Engineer: The target is a nuclear transport factor 2 family protein from Burkholderiales.

Target sequence: MPPDRIVERNARRVPPSASTRGVAMSDTCEALVRRHWHEANRSAWDSFAALLSPGLVYEVPQTRERIRGSAGYVDLFRTWPGPWRAEVVNVIAQAGKAVTVIDFVTATERMTGITFFEIEAGKIARVTDFWPEPYEPPARFSKYIERYAPLPTDAS

Starting binder: MSERYQARIRVRLVDEEGRQLSPGIYRFLDRPIRTPDEALAAAREVIRENADTFAIYAAGRSVLARAEVLVLRPDGPELITVDAFPADLVRR

Structure prediction before any mutation:
């Protein structure tokens, strides 16, 4: 009797049906962080705050800035000079953690934000934020590098 | 005694049109910056300490090192912009 056939039958307990349930776990975290950006874009600060743990810690390692508490985190967004919007470019989520890549778009800027989320009891509990700075690179020796066109801002 | 700092220095290279040619390099100080001359001296120290990295980003182009010195004061933060540094610090 082939041993690999026995292992294959046991591995069948992770079929597409099981992936639906596992995907629901990841989709729950993904849905939460997508909702976070959606409510921020609408300036719906009560609905935005409802997604957050009261003891939320927000950090920006690049600047060594920290906010303790969800009220301060909401205040950061509410007071940020606008108009602005966050376009979600990508989301990667697993149980209890998610990362979003956004384009932060204003009339004059389009900036990349990379945000790490830790989720506890269905609430965002920790946020770690990175804002890579664009620059004009020096000439490269690699023949495989090409430059692509920038995406627009919200200039009116 | 926590994560405090009294000044933050951000230095980047720019071209003659002000276009950014490098990422910002951040330095955090636990000492006060009281005058623009102190801000200039602190900014020049950051540039000197990172001269090899800035030379890579400059890649022989005509560049200016632009520094922004954020000073944390009791009555609120103050931003001091400092430009124009010896080309030798950047091109060497």
């Amino acid at each position: 009797m082939p041993p690999d056939r026995i292992v294959e039958r046991n591995a069948r307990r992770v079929p597409p049906s099981a992936s639906t349930r596992g995907v629901a776990m990841s989709d729950t975290c993904e849905a939460l962080v997508r909702r976070h950006w959606h409510e921020a874009n609408r300036s719906a600060w009560d609905s935005f705050a409802a997604l957050l743990s009261p003891g939320l810690v927000y950090e920006v390692p690049q600047t060594r800035e920290r906010i303790r508490g969800s009220a301060g985190y909401v205040d950061l967004f509410r007071t940020w000079p606008g108009p602005w919007r966050a376009e979600v470019v990508n989301v990667i989520a697993q149980a209890g953690k998610a990362v979003t890549v956004i384009d932060f778009v204003t009339a004059t800027e389009r900036m990349t934000g990379i945000t790490f989320f830790e989720i506890e009891a269905g609430k965002i509990a920790r946020v770690t934020d990175f804002w890579p700075e664009p620059y004009e690179p020096p000439a490269r020796f690699s023949k495989y590098i090409e430059r692509y066109a920038p995406l627009p801002t919200d200039a009116s | 005694m926590s994560e405090r700092y009294q000044a933050r220095i951000r230095v980047r290279l720019v071209d003659e049109e002000g276009r950014q040619l490098s990422p910002g390099i951040y330095r955090f100080l636990d000492r006060p910056i009281r005058t623009p001359d102190e801000a200039l001296a602190a900014a020049r120290e950051v540039i000197r300490e990172n001269a090899d990295t800035f030379a890579i980003y400059a890649a022989g182009r005509s560049v200016l090192a632009r520094a922004e010195v954020l000073v944390l004061r009791p009555d609120g933060p103050e931003l001091i912009t400092v430009d124009a540094f010896p080309a030798d610090l950047v091109r060497r």

Analyst: The structures and the effect of each sequence change are computed predictions, not measurements.

Engineer: The first round makes I56M and A59Q in the binder. What happens?

Analyst: I56, in the first helix, grazes the target's P138, and A59, in the following loop, packs against it. The variant ranks worse than the start, which remains the running best. It has no reliable pose. Longer side chains may crowd the proline, but either substitution could be responsible.

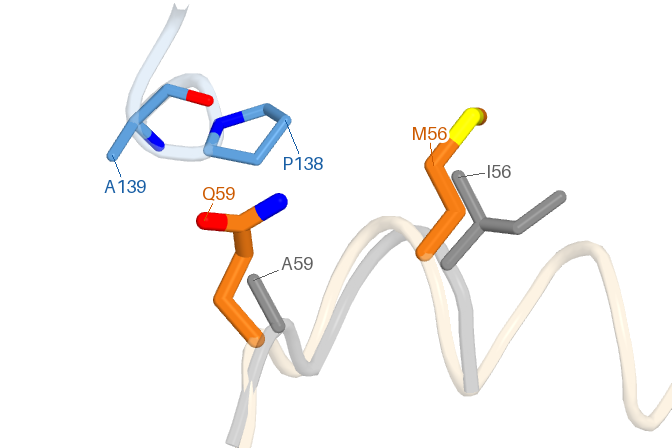
A59Q and I56M near the target's P138 and A139, with old side chains gray, new ones orange and target residues blue. Throughout, dashed lines are the polar contacts of just the one model drawn; some don't hold up in repeat predictions, and the text doesn't count them.

Engineer: How about R8L with Y26F, in the first and second strands?

Analyst: R8 lightly touches the target's T63, while Y26 packs on T63 and hydrogen-bonds to its E133. Computed binding goes down sharply, and the binder's placement becomes uncertain. The pair removes a positive charge and a hydroxyl, both plausibly useful against this acidic surface.

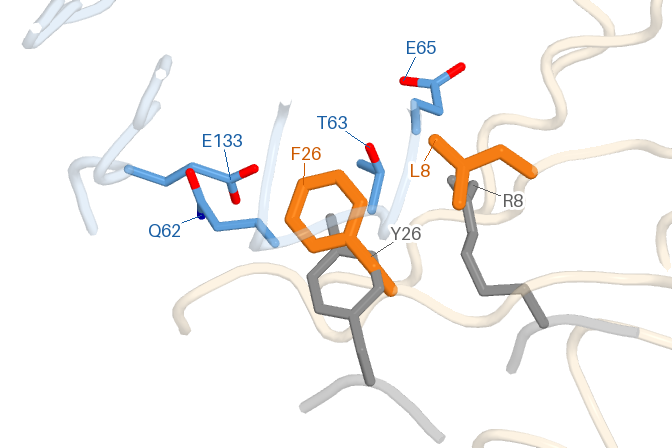
Y26F and R8L with the target's Q62, T63, E65 and E133.

Engineer: Next come R19K, L21F and Y57E. What do the original residues touch?

Analyst: The loop residues R19 and L21 rest against the target's E136, and the helix residue Y57 against its Y135. This is a much poorer predicted binder, with no dependable pose. Trading an aromatic ring for a negative charge near an acidic stretch is one suspect, though the loop substitutions could also disturb the fit.

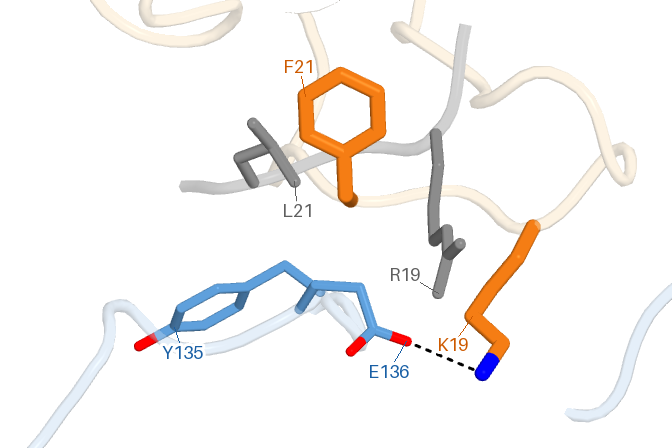
L21F and R19K beside the target's Y135 and E136.

Engineer: What if Y26F is combined with Y5W and F28Y?

Analyst: Y5, in a loop, brushes the target's T63, R64 and E65. F28 packs on T63 and R64 from the second strand, alongside Y26 with its bond to E133. The combination ranks worse and cannot be placed with confidence. Both rounds containing Y26F lose ground, which hints that the hydroxyl helps here, but neither isolates it.

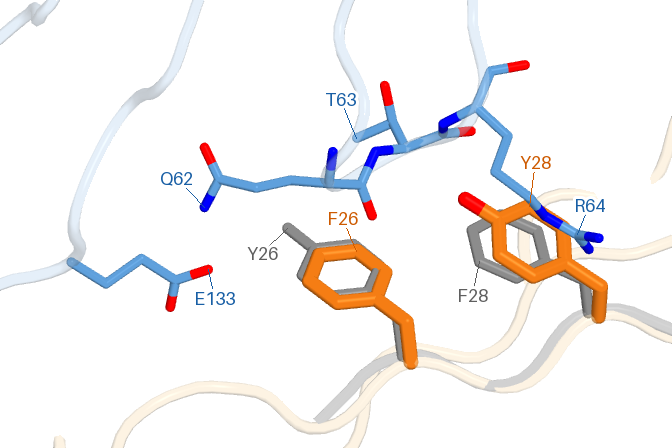
F28Y and Y26F in an overlay of the two designs, with the target's Q62, T63, R64 and E133.

Engineer: And I56L by itself?

Analyst: I56 has only its faint contact with the target's P138. Leucine is predicted to impair binding, leaving no trustworthy pose, so the start is still the running best. So marginal a contact doesn't explain the drop.

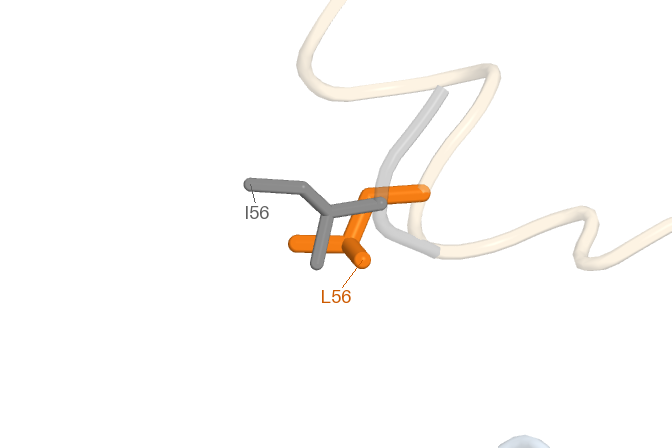
I56L, with no target residue close enough to be drawn.

Engineer: What does E3D do, in the loop near the binder's N terminus?

Analyst: E3 forms a salt bridge with the target's R66. The variant ranks better and becomes the running best. D3 keeps the charge on a shorter side chain, but gives up the bridge and only grazes the target's R64. The contacts don't account for the gain, though they suggest the bridge is dispensable.

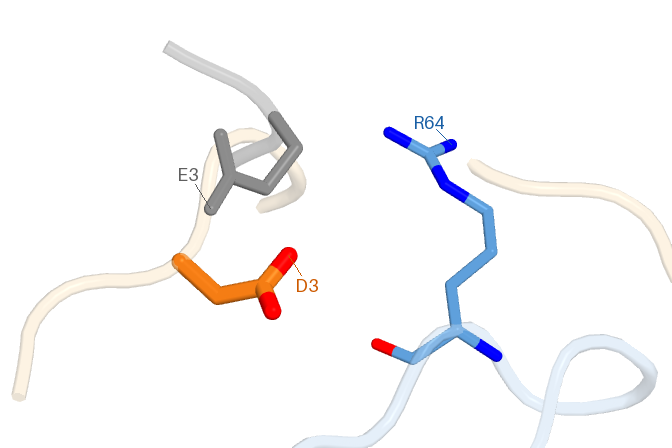
E3D beside the target's R64, with the two designs overlaid.

Engineer: With D3 in place, how do R61Y and E68M fare?

Analyst: The loop residue R61 hydrogen-bonds to the backbone of the target's E136 and P137. E68, in the third strand, lies near a like charge, the target's E8. Computed binding falls a long way, and no clear pose emerges. Methionine should relieve any repulsion, so losing arginine's hydrogen-bond donors seems the likelier cost, although the two effects can't be separated.

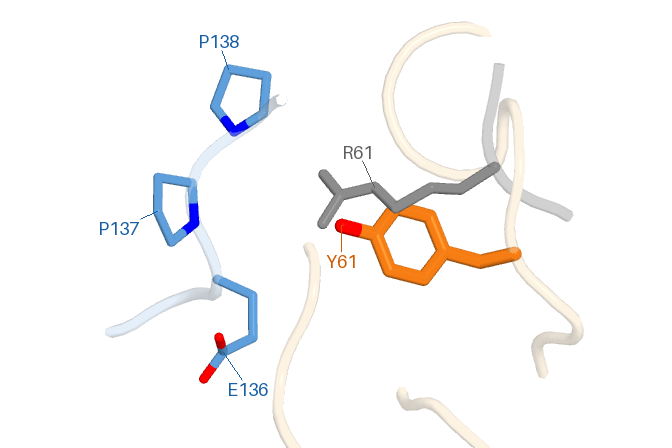
R61Y with the target's E136, P137 and P138.

Engineer: What about V90I, near the binder's C terminus?

Analyst: V90 sits in a loop with no lasting target contact. Predicted binding is essentially unchanged, and the running best keeps valine. Isoleucine makes no steady contact either, so its extra carbon probably has little to act on.

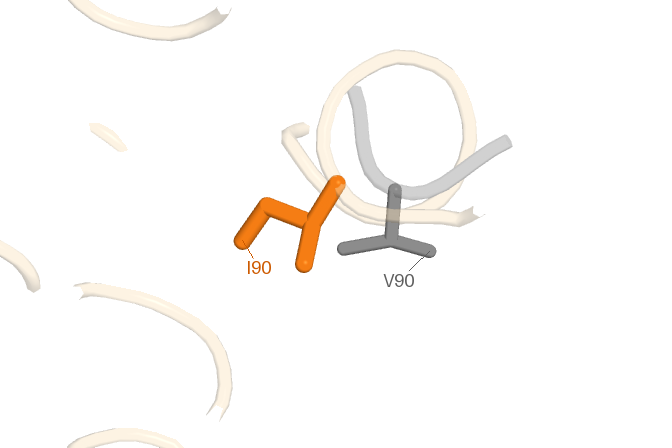
V90I, with no target residue within drawing range.

Engineer: The next round brings three loop substitutions, Q20L, A59E and R61I. What is the result?

Analyst: Q20 hydrogen-bonds to the target's E133 and pairs backbone to backbone with its E136. A59 packs on the target's P138, and R61 bonds to the backbone just before it. The variant ranks far worse, with no settled pose. Leucine and isoleucine side chains cannot hydrogen-bond, and glutamate adds negative charge near an acidic segment. Any of these could contribute.

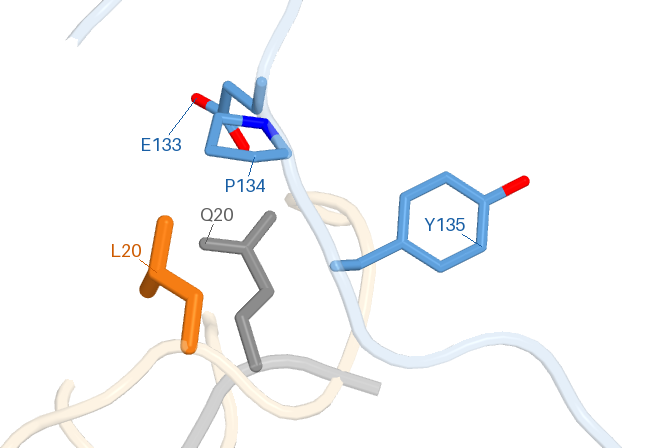
Q20L near the target's E133, P134 and Y135.

Engineer: And G24Q together with L79A?

Analyst: G24, in a loop, hydrogen-bonds through its backbone to the target's E133. L79, in the fourth strand, packs against the target's E8. The pair is predicted to bind much worse, and its position on the target is unresolved. Glycine may allow a backbone shape or close approach that glutamine cannot, while alanine offers less packing surface than leucine.

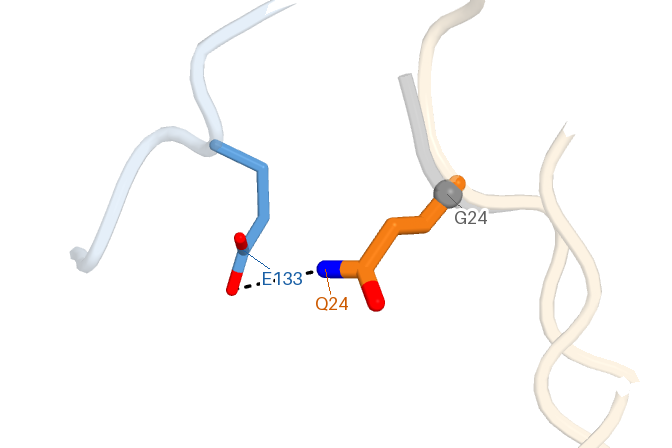
G24Q beside the target's E133.

Engineer: How does L21A do alongside R61F?

Analyst: L21 leans on the target's E136, and R61 bonds to the backbone of that residue and P137. This is a far poorer predicted binder, again lacking a reliable pose. Tyrosine, isoleucine and phenylalanine at position 61 all accompany large losses, suggesting that bulk can't replace arginine's hydrogen bonds. Each comes with other substitutions, however, and here shortening L21 may matter too.

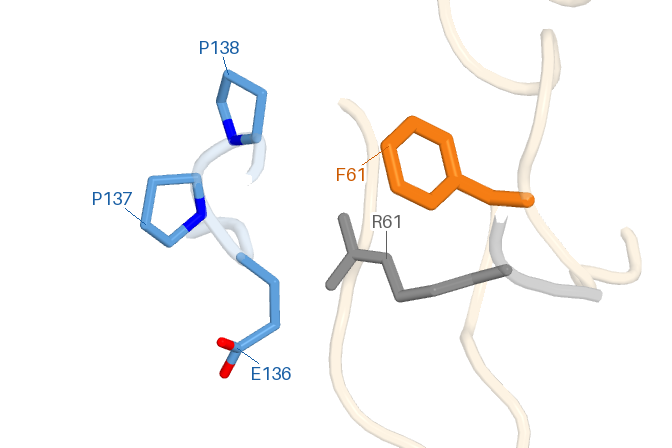
R61F with the target's E136, P137 and P138.

Engineer: Suppose I56L returns, this time with A59G?

Analyst: I56 skims the target's P138, and A59 packs against it. Together the substitutions are predicted to improve binding, and both join D3 in the running best. L56 and G59 each touch the proline only lightly. Glycine may give the loop room or flexibility to settle beside it. I56L alone ranks worse, but that comparison predates D3, so glycine can't take sole credit.

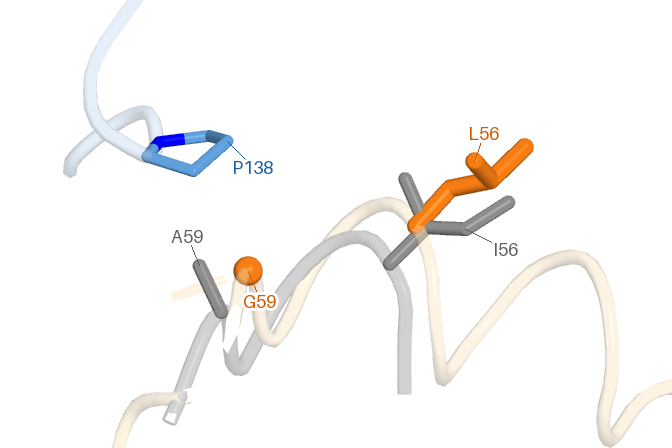
A59G and I56L near the target's P138.

Engineer: What comes of E16A, I47V and V90I?

Analyst: E16 and V90 are in loops and I47 is in the first helix, and none touches the target consistently. Computed binding goes up, so all three enter the running best. The new residues make no steady contact either, leaving the gain unexplained by the interface. V90I alone is neutral on an earlier design, which points tentatively toward the other two or the combination.

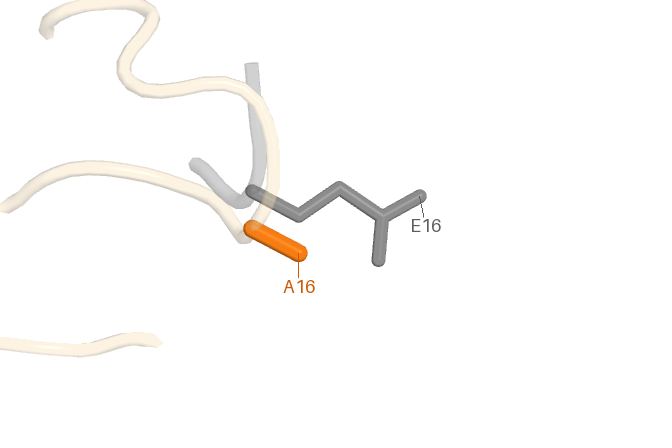
E16A in an overlay of the two designs, with no target residue near enough to be drawn.

Engineer: Now A58N and G59D, where the first helix meets its loop?

Analyst: A58 and G59 both just reach the target's P138. The variant ranks far worse. N58 has no steady contact, while D59 packs on P138 and hydrogen-bonds to the backbone of the target's A139. Meanwhile, the binder's R61 loses its packing on P138. The new contacts may come at the expense of a more useful one, which fits the losses in rounds with glutamine or glutamate at 59.

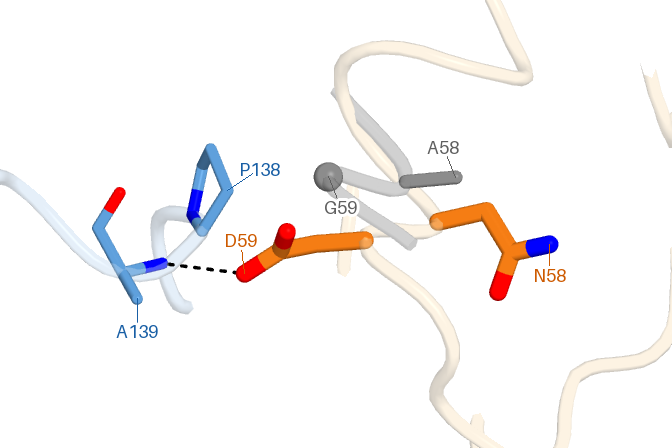
G59D and A58N with the target's P138 and A139.

Engineer: What does R8Y do on its own?

Analyst: In the running best, the binder's R8 packs on the target's T63 and forms a salt bridge with its E65. Tyrosine is predicted to impair binding greatly. It cannot form that bridge and only grazes T63. Elsewhere, the binder's Y5 loses its hold on the target's T63 and R64, and the binder's R10 loses its salt bridge to the target's E133. Y26 regains a hydrogen bond to E133, evidently without compensating. Arginine probably helps position this whole edge of the binder, consistent with the loss in the round containing R8L.

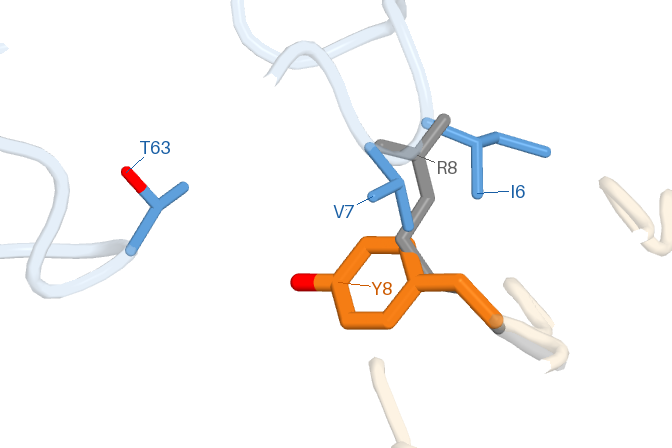
R8Y with the target's I6, V7 and T63, with the two designs overlaid.

Engineer: And Y5E with F28N?

Analyst: Y5 now hydrogen-bonds to the backbone of the target's T63 and packs on its R64, while F28 packs on both. The pair is predicted to bind far worse, with no credible pose, and the running best stands. Removing both rings probably strips away the broad surfaces that cover threonine's methyl group and arginine's long side chain.

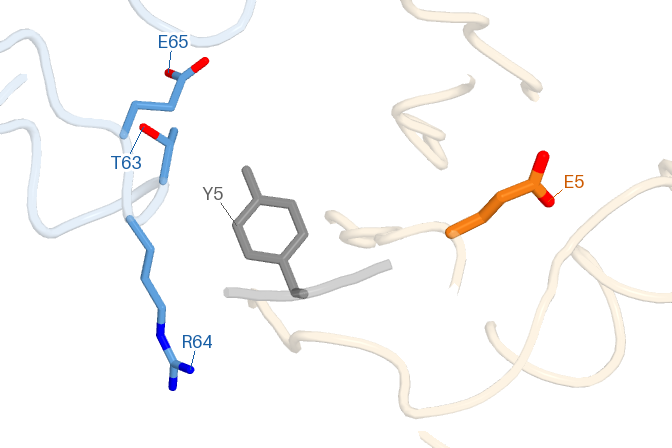
Y5E in an overlay of the two designs, with the target's T63, R64 and E65.

Engineer: Which design comes out best overall?

Analyst: The one carrying E3D, E16A, I47V, I56L, A59G and V90I. It ranks far better than the start, and its interface is predicted with confidence.

Final binder: MSDRYQARIRVRLVDAEGRQLSPGIYRFLDRPIRTPDEALAAAREVVRENADTFALYAGGRSVLARAEVLVLRPDGPELITVDAFPADLIRR

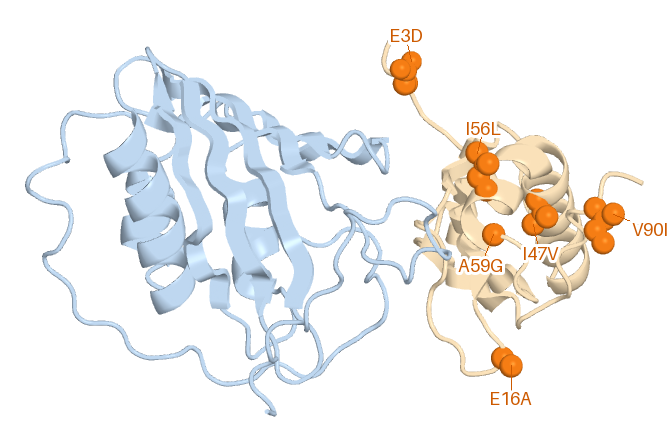
The final complex, with the target pale blue, the binder pale orange and side chains that differ from the start as orange spheres.

Engineer: So what does this target want from a binder?

Analyst: The predictions favor holding two stretches of the target. At its T63 to E65, they favor aromatic residues at binder positions 5, 26 and 28 for packing, and arginine at 8 to pair with E65.

Along the target's E133 to P138, they favor polar partners for E133: a salt bridge from the binder's R10 and hydrogen bonds from Q20 and the backbone of G24. The binder's P23 and Y57 cover the target's Y135, while R19 and L21 pack on E136 and Q20 pairs with its backbone. The binder's R61 bonds to the backbone of E136 and P137 and packs on P138, with a small residue, glycine in the best design, favored nearby at 59.

The predictions argue against replacing the arginines at 8 and 61 with hydrophobic residues, removing the interface rings, or putting larger or acidic side chains at 59. Only the case for R8 rests on a single substitution, so the rest is less certain. The predicted gains all come from preserving the main contacts and making modest changes at the rim of the interface or away from it.